# Nanobody mutants against the toxin YoeB

The target is the toxin YoeB from the Parcubacteria group: MYTLSPTRRYVDAAKKFNEKTKEKLKAQHELLAENPFHPSLRTKPLKGKLRGIFSFRIGRDRRGLFAINTQDKIIELLRLDWRSRIYQ

The starting nanobody, numbered sequentially along its chain: QVQLVESGGGLVQAGGSLRLSCAASGSTSSSLMMGWYRQAPGKQRDFLAVITGNGRTYYADSVKGRFTISRDNAKNTAYLQMNSLKVEDTAVYYCAAMDADDADSDYWGQGTQVTVSS

Predicted starting complex, target first:
Amino acid sequence: MYTLSPTRRYVDAAKKFNEKTKEKLKAQHELLAENPFHPSLRTKPLKGKLRGIFSFRIGRDRRGLFAINTQDKIIELLRLDWRSRIYQ
Amino acid sequence: QVQLVESGGGLVQAGGSLRLSCAASGSTSSSLMMGWYRQAPGKQRDFLAVITGNGRTYYADSVKGRFTISRDNAKNTAYLQMNSLKVEDTAVYYCAAMDADDADSDYWGQGTQVTVSS
């Protein structure tokens, strides 16, 4: 339903994941395209300088940041990192 | 901590309307995103709608045009107006809240049953 549009930064971070984490990321991308608020994503709104952006969960320790363009049905995949680093 | 209490569920005829309410209490904030989900027997919990703290709304395609989410920040309450109800809308409806400040906690209500009869 939604088209996923990753940034270069996002793609570069994804390339560094091991195969197990890449499989989890693929599953989360399928959910994002269907429904960015699917319960398994654990989508959360961000605040402050990141207001208007959302995070989703990949396994226990990774997060991705995204924005939703509802008009064009595009999800912009912005960042992908450890949960401890993703908001820096 | 945030507690969520749903109300407004019940039995309604197909084609009818129902309004659900979700009151949030405890350590609430205006940055809280609130949403509605539902679960029919034997199915996964499905997304319906969310409303952000500043009032942006997002809907599942399956309910867009029939369901409307809104909020009253003074009462810390979210609403789901459901119109043109179908038998397929029969489910337990859950309120959820997501706090921008809490990295891993989601808050869920107990659920309210909505039954649509033909």

All structures and binding outcomes here are computed predictions, not measurements.

## V50->R

The modelled interface deteriorates sharply with V50->R. Binder V50, in CDR2, packs against target F37, whereas the mutant has no reliable binding pose. A long, charged side chain probably fits poorly against this aromatic ring.

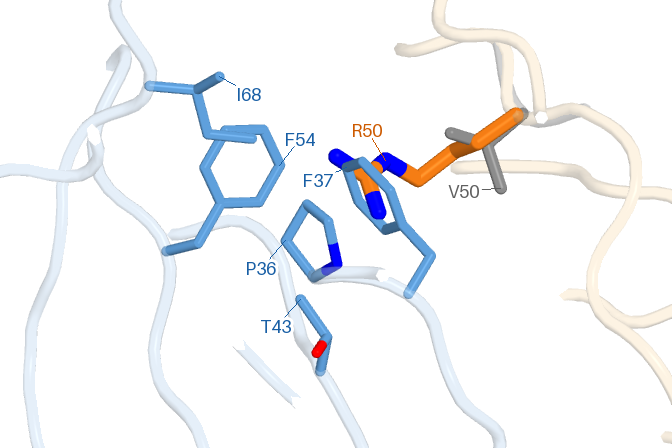
V50->R laid onto the earlier pose near target F37, T43 and F54, with the old side chain gray, the new one orange and target residues blue. Here and below, any dashes link polar atoms that lie close in one sampled model; the text follows the consensus of the predictions, so the two can differ.

## M33->L

M33->L is predicted to be harmful. In CDR1, binder M33 lies against target F37, P45 and F54. Leucine keeps F37 and P45 but loses F54, and new packing between binder S31 and target K47 does not compensate. Methionine's longer, unbranched chain may be needed to span the patch.

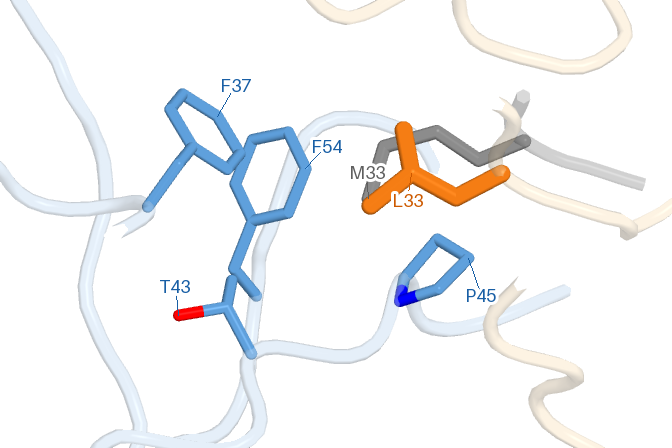
M33->L beside target F37, P45 and F54.

## A100->L/D104->T/S105->T

These CDR3 swaps are expected to reduce affinity greatly, and no credible pose remains. Binder A100 had packed on target P45 and K47, D104 had formed salt bridges with target R63 and R83, and S105 had made a backbone hydrogen bond to target K44. Lost charge pairing and crowding are both plausible causes, but no swap is tested alone.

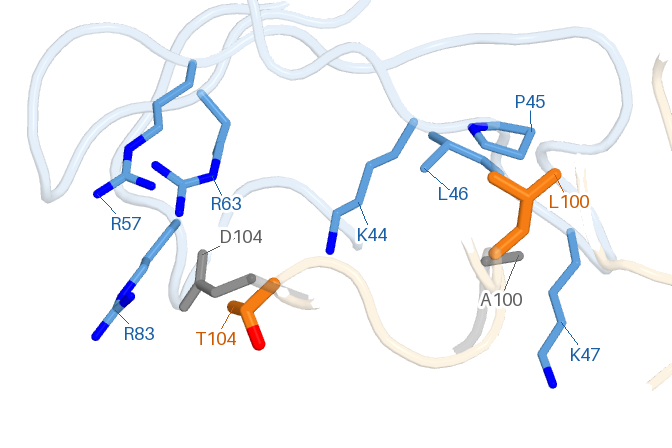
A100->L and D104->T laid onto the earlier pose near target P45, K47, R63 and R83.

## V50->L

V50->L is predicted to be very harmful. Valine's contact with target F37 gives way to an uncertain pose, although leucine is also hydrophobic. Together with the arginine mutant, this suggests little room for anything larger than valine.

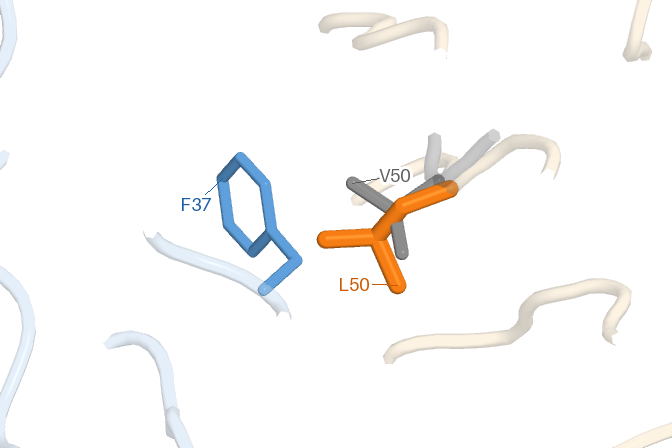
V50->L next to target F37.

## T52->D

With T52->D, the modelled interface deteriorates. The CDR2 threonine rests on target F54, while aspartate finds no lasting partner, and binder A100 also loses target P45. A carboxylate is probably a poor replacement for threonine's methyl group beside a phenyl ring.

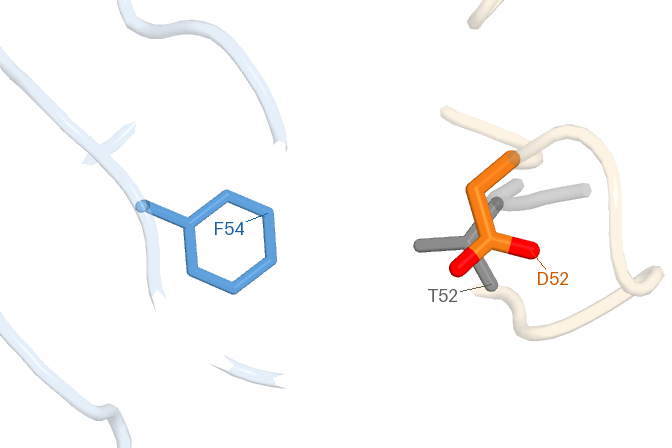
T52->D next to target F54.

## Y58->S/D101->W/D104->K

A large loss of affinity is expected from Y58->S/D101->W/D104->K, which cannot be placed with confidence. The mutant removes the CDR2 tyrosine that covers target F37, F54, I68 and T70, along with the CDR3 acids that pair with target K47, R63 and R83. The new lysine may also repel those arginines, though the effects cannot be separated.

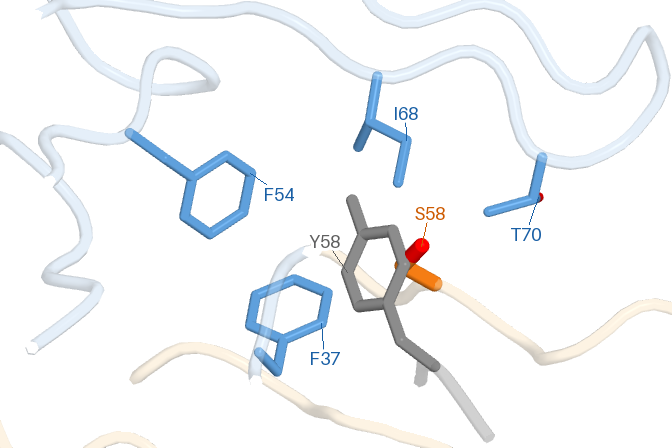
Y58->S with target F37, F54, I68 and T70.

## M98->Q

M98->Q is predicted to be harmless but brings no gain, so methionine stays. Both side chains at this CDR3 position only graze target T43 and P45, which may be why polarity matters little.

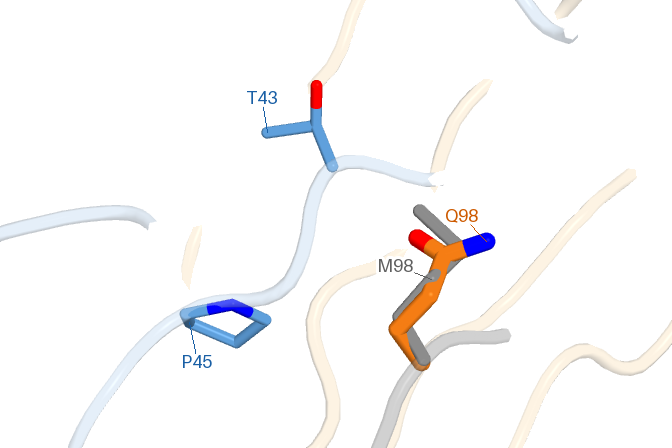
M98->Q near target T43 and P45.

## Y58->G

Y58->G makes the modelled interface deteriorate severely, leaving no dependable pose. Glycine has no side chain to replace the ring's packing on target F37, F54, I68 and T70. As a lone swap, it points to binder Y58 as an anchor.

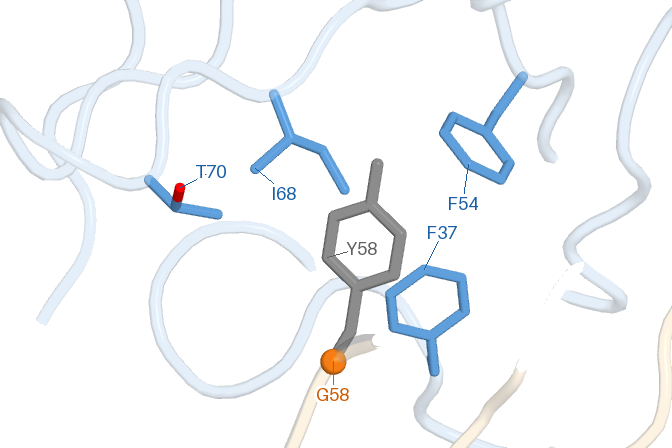
Y58->G laid onto the earlier pose by target F37, F54, I68 and T70.

## Y58->P

The prediction for Y58->P is strongly harmful, again without a trustworthy pose. Proline is nonpolar but probably too small to cover tyrosine's patch, and it may also distort the binder's backbone.

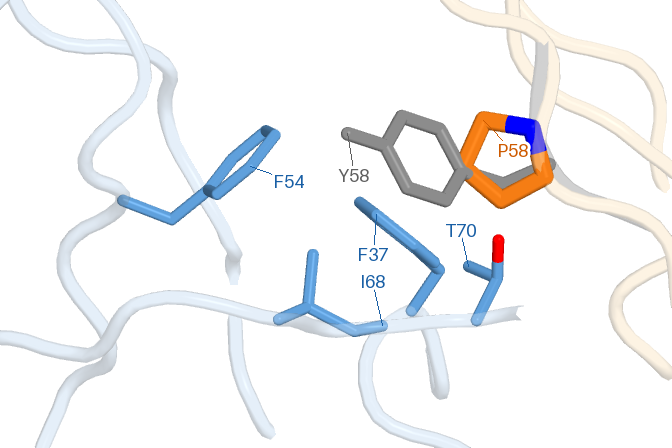
Y58->P facing target F37, F54, I68 and T70.

## V50->N/Y58->L/S105->L

This combination is expected to reduce affinity drastically, and its pose is unresolved. Binder V50 and Y58 had both packed on target F37, and S105 had hydrogen-bonded to target K44. The outcome fits the sensitivity already seen at binder positions 50 and 58, but cannot be assigned to one swap.

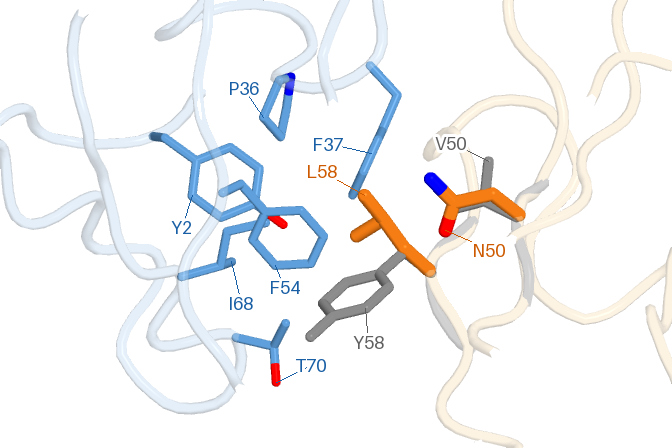
V50->N and Y58->L laid onto the earlier pose around target F37, F54, I68 and T70.

## D106->K

Reversing a CDR3 charge with D106->K is predicted to be harmful. Aspartate forms a salt bridge with target R42, whereas lysine merely brushes target P39, and binder M33 loses target F54. This basic stretch of the target seems to prefer an acidic partner. The starting nanobody remains the best design so far.

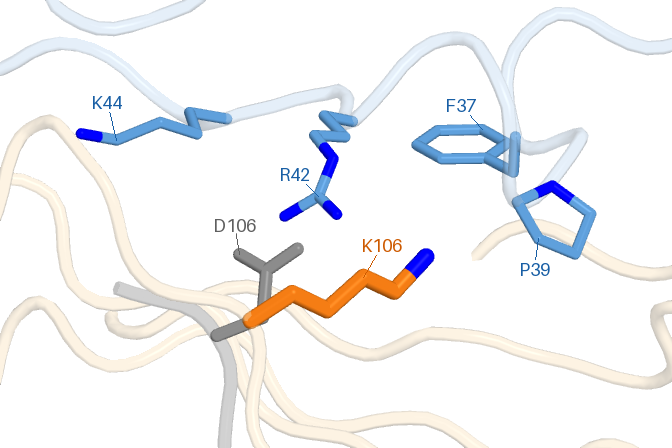
D106->K among target P39, R42 and K44.

## S31->D

The modelled interface improves with S31->D, and the mutant becomes the best design so far. The CDR1 serine makes only glancing contact with target P45, while aspartate lightly touches both P45 and K47. The packing changes little, so attraction to nearby positive charges, target K47 and R51, is a likelier explanation.

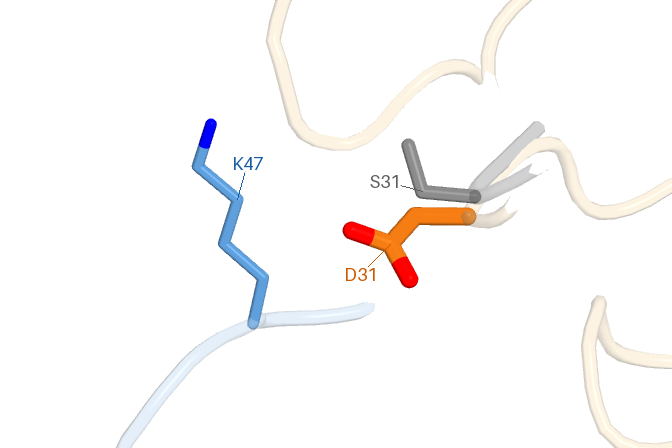
S31->D near target K47.

## D102->Q

D102->Q leaves expected affinity about the same and is not kept. The CDR3 aspartate only skims target K44, whereas glutamine makes a backbone hydrogen bond to it and packs on target Y87. Packing on target K47 also passes from binder D101 to D31. The added contacts bring no net benefit, perhaps because a negative charge is lost near a basic surface.

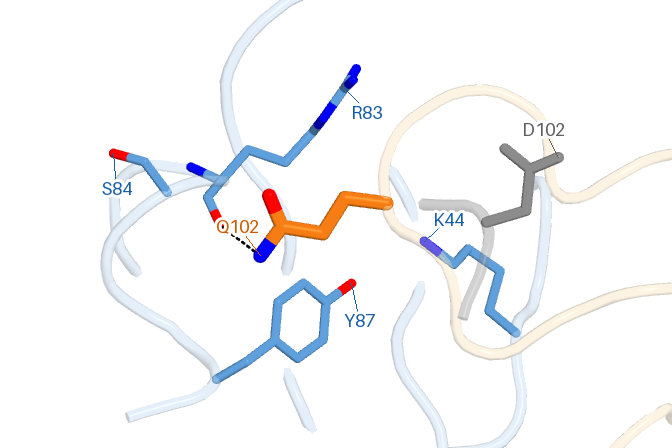
D102->Q with target K44, R83 and Y87, the old binder laid onto the new pose.

## S105->N

S105->N is predicted to be helpful and joins D31 in the best design so far. Asparagine keeps serine's backbone hydrogen bond to target K44. Binder D102 gains a backbone hydrogen bond to the same lysine, and binder D31 takes over from D101 in packing on target K47. Asparagine may settle CDR3 into a better shape, but similar shifts gave no gain in the previous mutant, so the contacts do not fully explain this one.

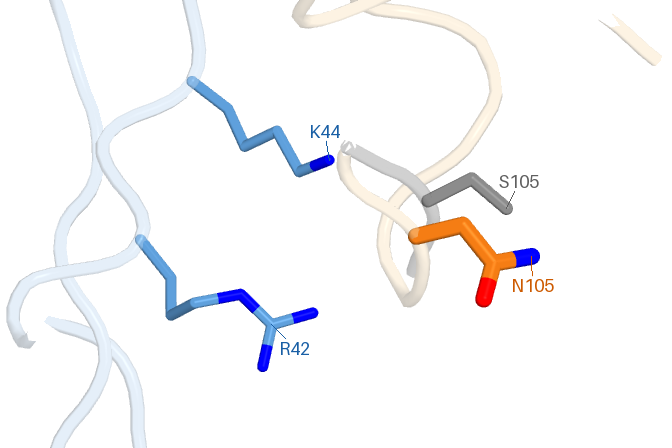
S105->N beside target R42 and K44.

## S29->F/D101->N/A103->L

S29->F/D101->N/A103->L is expected to enhance affinity, and all three swaps are carried forward. Binder position 29, in CDR1, has no persistent target contact before or after. In CDR3, N101 hydrogen-bonds to target K47 where aspartate had a salt bridge, and L103 packs on target Y87 as alanine did. Binder D31 trades a salt bridge with target R51 for one with K47. Leucine may cover the ring more fully, and asparagine may free the lysine for D31, but neither can be credited individually.

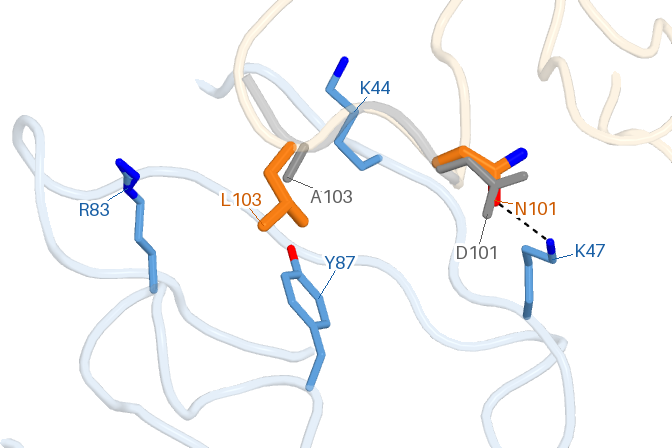
D101->N and A103->L with target K44, K47, R83 and Y87.

## G55->R

The modelled interface is essentially unchanged by G55->R, and glycine is retained. Neither residue at this CDR2 position engages the target steadily, which probably explains why so different a side chain is tolerated.

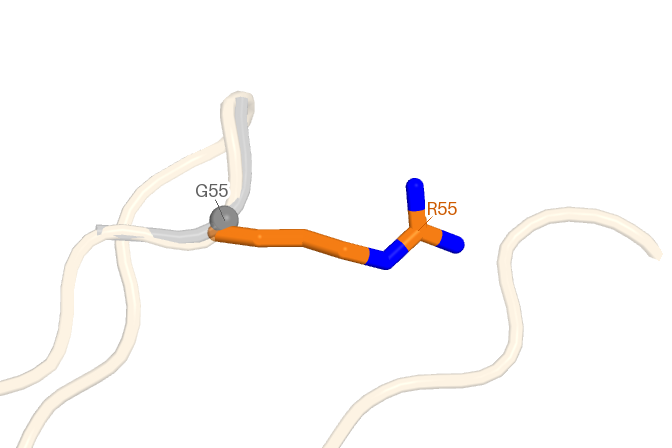
G55->R, with no target residue close enough to be drawn.

## M33->E

M33->E is predicted to be severely harmful and is discarded. Methionine's packing on target F37, P45 and F54 is replaced by a pose too uncertain to interpret. Burying a charge in this nonpolar patch is probably costly, more so than the shorter reach of leucine.

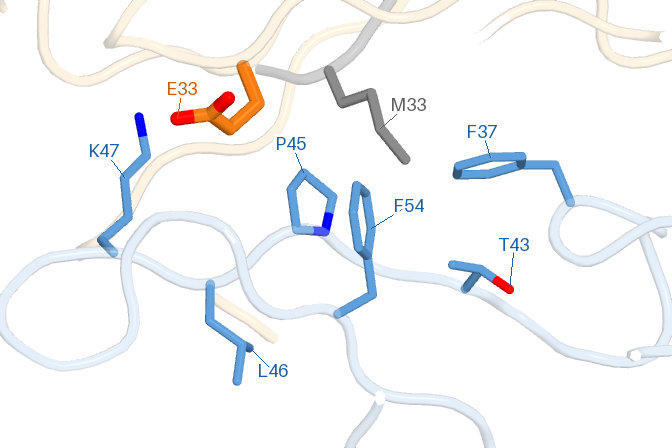
M33->E among target F37, P45, K47 and F54.

## The final design

The best design overall carries S29->F/S31->D/D101->N/A103->L/S105->N. Its modelled interface is confidently placed and greatly improved over the start.

Its sequence is: QVQLVESGGGLVQAGGSLRLSCAASGSTFSDLMMGWYRQAPGKQRDFLAVITGNGRTYYADSVKGRFTISRDNAKNTAYLQMNSLKVEDTAVYYCAAMDANDLDNDYWGQGTQVTVSS

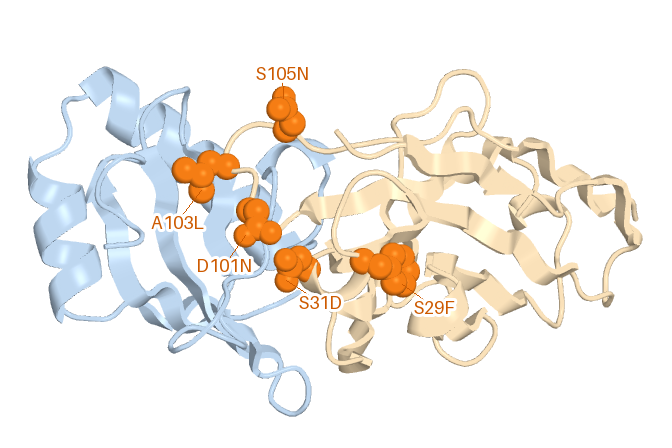
The whole final complex, with the target pale blue, the binder pale orange and side chains that differ from the start as orange spheres.

## What the predictions favor against YoeB

The predictions favor close nonpolar packing on target F37 and F54 and the nearby P45, I68 and T70. On the binder, that means a long, flexible methionine at 33, a compact valine at 50, threonine at 52 and a broad tyrosine ring at 58. Every tested swap here, alone or combined, is predicted to be harmful. The framework adds contacts that no mutant probes: binder Y37 with target F37 and P39, binder F47 with target N35 and F37, and binder D61 with target K73.

Around this core, the target's basic residues favor acids and hydrogen-bonding partners. In the final model, binder D31 pairs with target K47, D104 with target R63 and R83, and D106 with target K44 in place of R42. Binder D102 and N105 make backbone hydrogen bonds to target K44, and N101 hydrogen-bonds to target K47. Binder A100 packs on target P45 and K47, and L103 on target Y87. The swaps predicted to help on their own are S31->D and S105->N, while binder positions 55, 98 and 102 tolerate the changes tried.

The predictions argue against charges at binder positions 33, 50 and 52, extra bulk at 50, loss of the ring at 58, and positive charge facing the target's arginines and lysines.